Researcher: The target is a DUF4279 domain-containing protein from Burkholderiales: MQERRDVYAYFWVEGYFVSHADISARLGLTPSSTRSLGEQGRYGAPARANGWELLSPLARGEGLLQDYLDSLLDLLESRAAAVRELASDYSAGINCVGYYHGANPGLHLSRRLIARLAALNLPVDFDLYNYGHDRTA

The starting nanobody, numbered sequentially along its chain, is: EVQLVESGGGLVQPGGSLRLSCAASGFTFSDYFMSWVRQAPGKGLEWIGRINDEGSTKYNPSLKSLVTISRDNSKNTLYLQMNSLRAEDTATYYCARDGRGPRGNHDWGQGTTVTVSS

Co-folded model of the target and the binder:
Amino acid sequence: MQERRDVYAYFWVEGYFVSHADISARLGLTPSSTRSLGEQGRYGAPARANGWELLSPLARGEGLLQDYLDSLLDLLESRAAAVRELASDYSAGINCVGYYHGANPGLHLSRRLIARLAALNLPVDFDLYNYGHDRTA
Amino acid sequence: EVQLVESGGGLVQPGGSLRLSCAASGFTFSDYFMSWVRQAPGKGLEWIGRINDEGSTKYNPSLKSLVTISRDNSKNTLYLQMNSLRAEDTATYYCARDGRGPRGNHDWGQGTTVTVSS
Repeated sequence: MQERRDVYAYFWVEGYFVSHADISARLGLTPSSTRSLGEQGRYGAPARANGWELLSPLARGEGLLQDYLDSLLDLLESRAAAVRELASDYSAGINCVGYYHGANPGLHLSRRLIARLAALNLPVDFDLYNYGHDRTA
Repeated sequence: EVQLVESGGGLVQPGGSLRLSCAASGFTFSDYFMSWVRQAPGKGLEWIGRINDEGSTKYNPSLKSLVTISRDNSKNTLYLQMNSLRAEDTATYYCARDGRGPRGNHDWGQGTTVTVSS
């Protein structure tokens, strides 16, 4: 029986009325994706807000969540003032997504990582799913 | 389970006022930013505004003179006060819990309908 994981993280900004390009320009960063208000979403639901997303530079895969966060924070900290300003003007945060097969993986956030998140004044969501062990009946 | 239930919609005369409520359950309401969104018949969605966990608000500039968002954390309730309503404010109004960005599943209600008509 093999334990597996599929992990990624992203920074997001949502609920703005300016163009996606204006958000990009304020941050000095290129988004990984954007969605316009009302745009037909995945699974058929329309987007409830304009949204701008930037994936962690660490590629989606079998890394640890804290590594995805560290890599994303390295990027965001170069633009910390703009990040905090956007979070004041709109909604912004970080989402961590993990799909797991096996035992519950646990999550460790070091004191340093927590301080880095707090310095950006961003909420963090964890969207974690454990489907249990892959079993041969 | 996260639940958001809007109420307070109905028929109102032009120039009137209306307060919508959103009852929240299944999460620590006071920790989350909350938003209001509307959709007029045959139109796209329009974001009205949000209120952060400390009560600070930001509004869509085209709507800010019309609306006030507030929250009562002791009652797990979000409010949208609308004043000086006009026919173009006829819409279904939705509350939403912020927090996962555009690709995440937003938790939102089924909406409450406001009709502004003479």

Modeller: All structures and binding effects here are computed predictions rather than laboratory measurements.

Researcher: How does G99L with H106F, in the binder's CDR3, look for binding?

Modeller: Poor; predicted binding deteriorates. In the parent, our best design so far, G99 grazes target W12 and D125, while H106 hydrogen-bonds to target E14 and R48. Leucine may crowd the site, and phenylalanine's side chain cannot hydrogen-bond, but the mutant has no reliable pose to check.

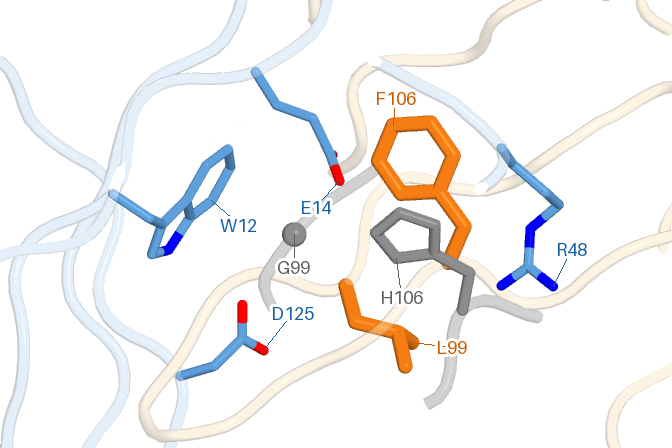
G99L and H106F on the parent's pose, with old side chains gray, new ones orange, and target W12, E14, R48 and D125 blue. Only one of the repeated predictions is pictured each time, with dashes for its possible hydrogen bonds; the discussion ignores those that don't recur across predictions.

Researcher: Does R100N with P102W do anything to binding at all?

Modeller: Yes, it is predicted to weaken it. In the parent's CDR3, R100 lies against target N95 and D125, and P102 against target R35, G51 and E53. Shortening one and enlarging the other may spoil that fit, though the mutant's placement is uncertain.

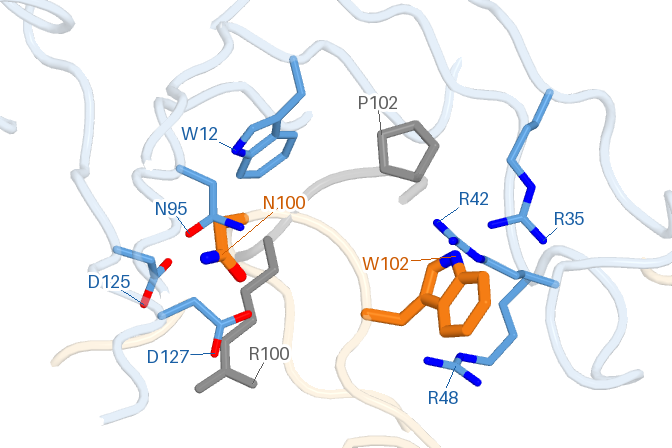
R100N and P102W on the parent's pose, near target R35, N95 and D125.

Researcher: After Y32S and R50Y, how well does this binder bind?

Modeller: Less well than before, by prediction. Y32 in CDR1 only brushes target D125, while R50 in CDR2 hydrogen-bonds to the backbone of target S88. The mutant cannot be placed reliably, and neither mutation can be blamed alone.

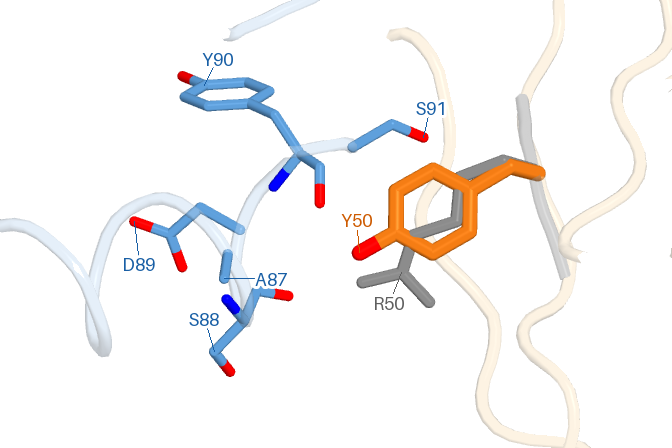
R50Y on the parent's pose, beside target S88, D89 and Y90.

Researcher: Is D98L an upgrade?

Modeller: Yes, a predicted upgrade, and it becomes the parent. This CDR3 aspartate hydrogen-bonds to target S91 but sits near the negatively charged target E14. Leucine rests against both, probably relieving the repulsion. Binder G99 gains a backbone hydrogen bond to target E14 as H106 loses its bond there, and binder F33 now meets target Y90.

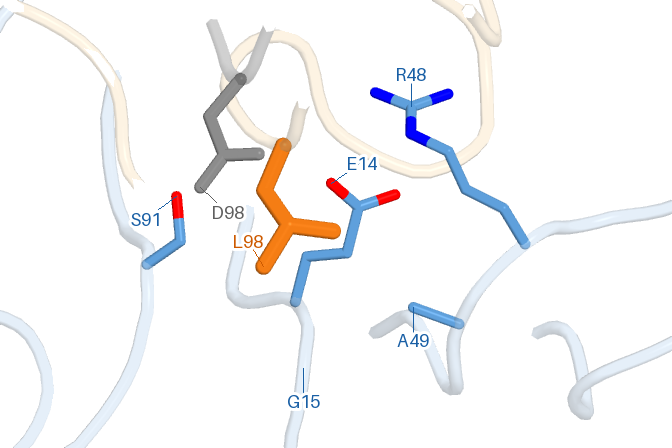
D98L with target E14, G15 and S91.

Researcher: Does K58S compromise recognition of the target?

Modeller: Yes, modelled recognition suffers. K58 in CDR2 lies against target D89 and Y90, whereas serine makes no lasting contact. A long, positive side chain plausibly suits this acidic spot better.

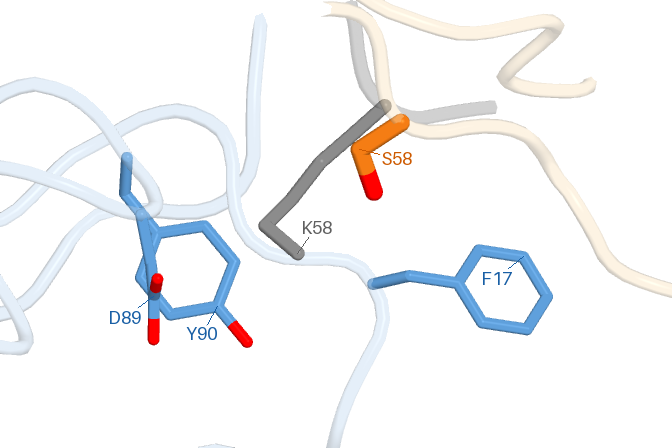
K58S with target F17, D89 and Y90.

Researcher: L98H, H106K and D107W together: keep or toss, binding-wise?

Modeller: Toss; computed binding worsens. Histidine at 98 retains contact with target S91 but loses target E14. Lysine at 106 stays against target R48 and adds a salt bridge to E14, while tryptophan at 107 gives up a faint touch on R48. The new bridge apparently cannot offset the combined cost.

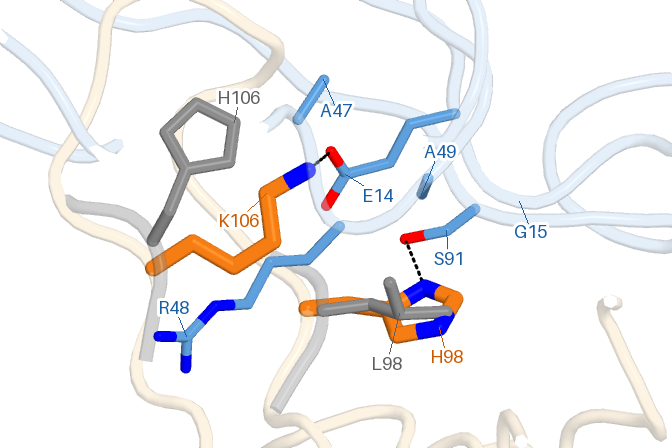
L98H and H106K with target E14, R48 and S91.

Researcher: How does F33H look for binding?

Modeller: Poor; binding is expected to deteriorate. F33 in CDR1 sits against target Y90 and S91. Histidine adds a hydrogen bond to S91 but loses Y90, suggesting that nonpolar ring contact is worth more here.

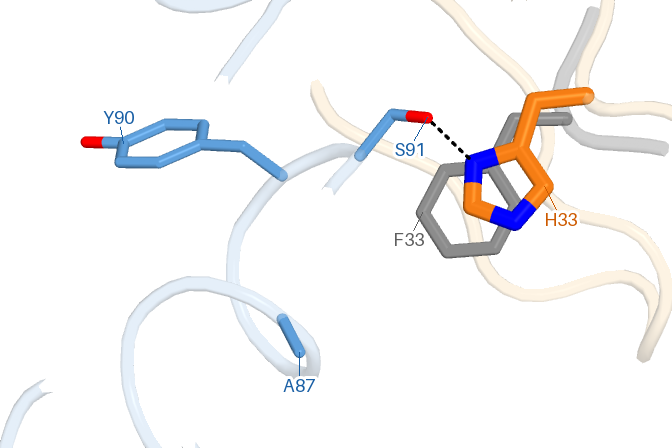
F33H with target A87, Y90 and S91.

Researcher: Does combining L98D, R100H and R103Y do anything to binding?

Modeller: Yes, it weakens predicted binding. Aspartate at 98 forms a salt bridge with target R48 but puts negative charge back beside target E14. Histidine at 100 loses arginine's bridge to target D127 and only skims the surface. Tyrosine at 103 loses the contact with target Y10 and the bridge to target E53. Any of these could contribute.

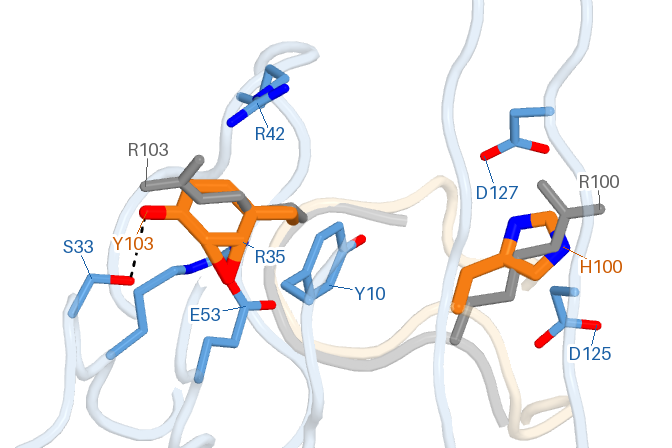
R100H and R103Y with target Y10, E53, D125 and D127.

Researcher: After R103H and H106Y, how well does it bind?

Modeller: Better than before in the predictions, so both carry forward. Position 103 trades target Y10 and E53 for a hydrogen bond to target D127, and position 106 leaves target R48 without finding a steady partner. Those contacts alone don't explain the gain. However, binder R100 now forms salt bridges with target E14 and E53 instead of D127, so a rearranged CDR3 may be responsible.

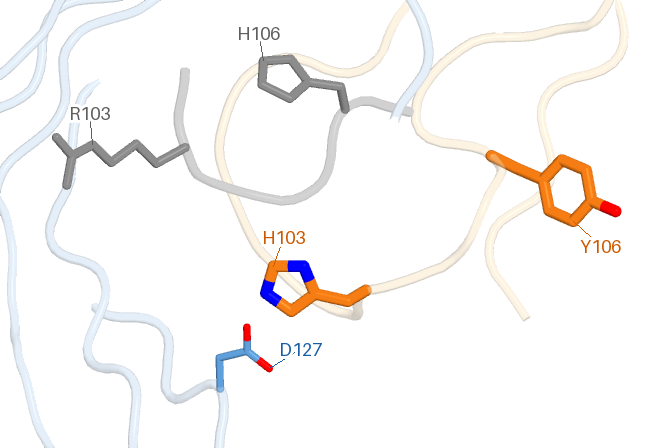
R103H and H106Y with target D127, the earlier binder laid onto the mutant's pose.

Researcher: Is L98M an upgrade?

Modeller: No, a predicted downgrade. Leucine fits against target E14, G15 and S91, whereas methionine meets target Y90 in a shifted pose. Binder K58 gains a salt bridge to target D89, among other new contacts, but binder F33, P61 and A96 lose target S91, F17 and R48, respectively. Leucine's branched shape seems to matter as well as its hydrophobicity.

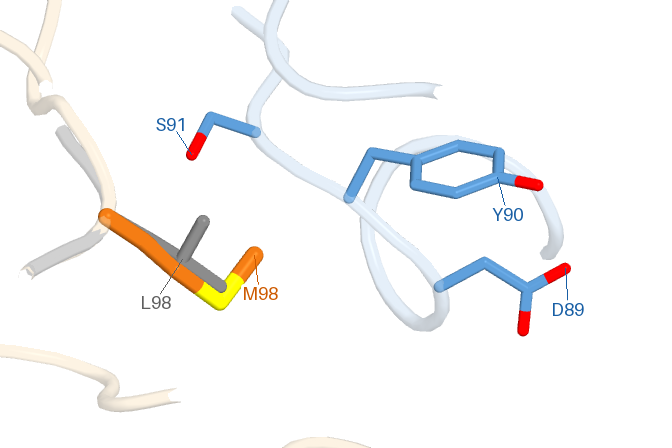
L98M with target D89, Y90 and S91, the parent laid onto the mutant's pose.

Researcher: Does P102G compromise recognition?

Modeller: Yes, computed recognition is compromised. Proline has no steady target contact in this parent, and glycine adds a backbone hydrogen bond to target E14. Yet binder R100 loses target W12, E14 and E53, pairing with target D127 instead. Proline's rigidity may hold the loop in a shape that positions R100.

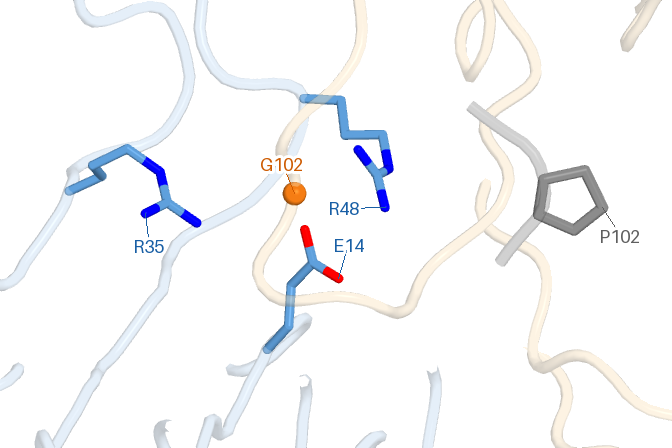
P102G with target E14, R35 and R48, the parent laid onto the mutant's pose.

Researcher: F33V: keep or toss?

Modeller: Toss; predicted binding worsens greatly. Valine is probably too short to replace phenylalanine's ring against target Y90 and S91. That would agree with the loss of Y90 in F33H, though this mutant has no dependable pose.

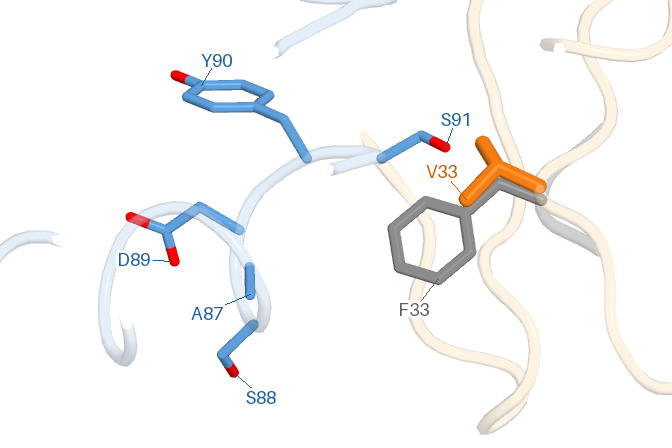
F33V on the parent's pose, beside target Y90 and S91.

Researcher: How does H103Y look for binding?

Modeller: Very poor; modelled binding deteriorates sharply. Histidine's hydrogen bond to target D127 gives way to glancing contact with target D127 and Y129, and binder R100 loses its salt bridge to target E14. The larger ring may unsettle the surrounding loop.

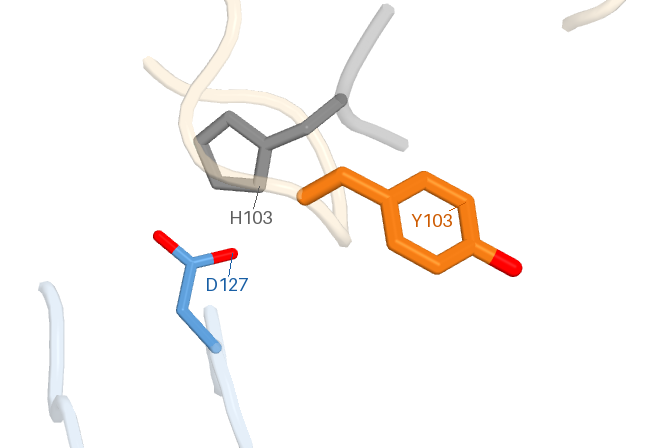
H103Y with target D127.

Researcher: Does R100H alone do anything to binding?

Modeller: Yes, it is expected to weaken it. Arginine lies against target W12, N95 and D125 and bridges to target E14 and E53, despite the positive target R48 nearby. Histidine keeps much of the packing and hydrogen-bonds to target Y10, E14 and R35. Being mostly neutral, it probably cannot replace the charge pairing.

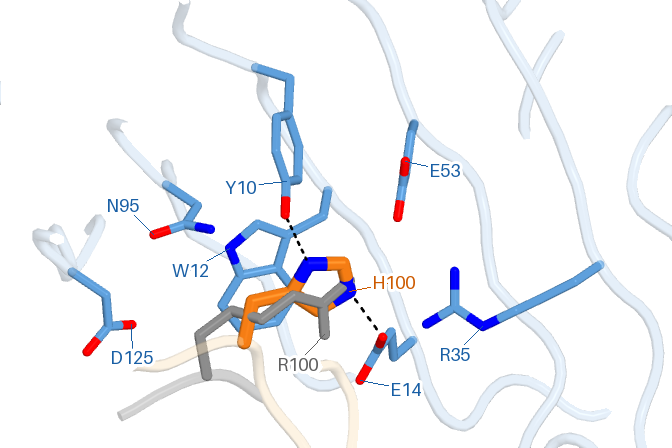
R100H with target Y10, W12, E14, R35 and E53.

Researcher: After R50N, R97I and D107S, how well does it bind?

Modeller: Better than before, as predicted for the three together, and all are kept. Position 50 moves its hydrogen bond from the backbone of target D89 to that of target G15. In CDR3, position 97 trades a backbone hydrogen bond to target R48 for a light touch, and 107 still only grazes R48. Binder W108 also loses target P46. These contacts don't clearly explain the gain, and no single mutation can take the credit.

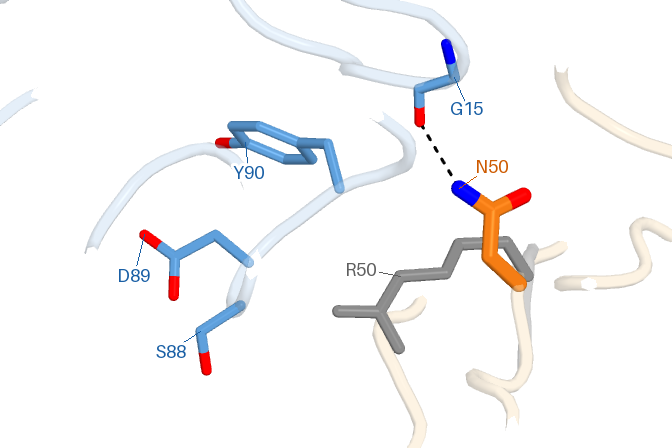
R50N with target G15, S88, D89 and Y90.

Researcher: Which design ranks best overall?

Modeller: The one carrying R50N, R97I, D98L, R103H, H106Y and D107S. It is predicted to bind far better than the start, with moderate confidence in its interface: EVQLVESGGGLVQPGGSLRLSCAASGFTFSDYFMSWVRQAPGKGLEWIGNINDEGSTKYNPSLKSLVTISRDNSKNTLYLQMNSLRAEDTATYYCAILGRGPHGNYSWGQGTTVTVSS

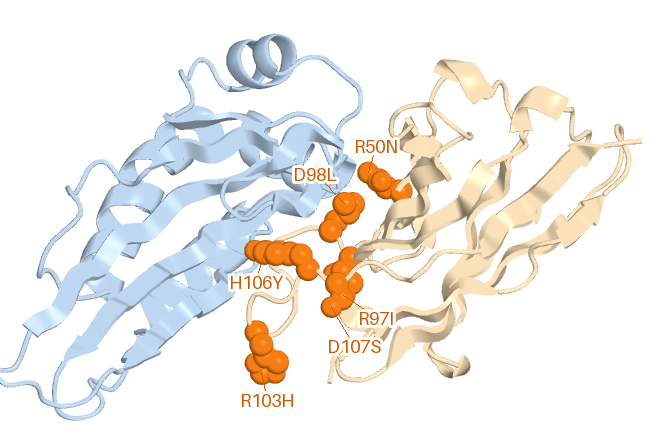
The final complex, with the target pale blue, the binder pale orange and side chains that differ from the start as orange spheres.

Researcher: What does this target want from a binder?

Modeller: The predictions favor a CDR3 arranged around target E14. That means leucine at 98 against target G15 and S91, glycine at 99 bonding to E14 through its backbone, and arginine at 100 pairing with target E14 and E53. Proline at 102 and histidine at 103 appear to support that arrangement, though neither is a main contact in the final design.

They also favor phenylalanine at 33 against target Y90 and S91, and lysine at 58 beside target D89. Asparagine at 50 reaches the backbone of target G15, though its own contribution is unresolved. The unmutated framework supplies further packing: binder V37 and L45 on target L37, binder W47 and P61 on target F17, and binder W108 on target R48.

They disfavor negative charge or methionine at binder position 98, histidine or valine at 33, serine at 58, losing the charge at 100, glycine at 102 and tyrosine at 103. An extra hydrogen bond tends to be a poor trade when it costs the ring contact at 33 or the salt bridges at 100.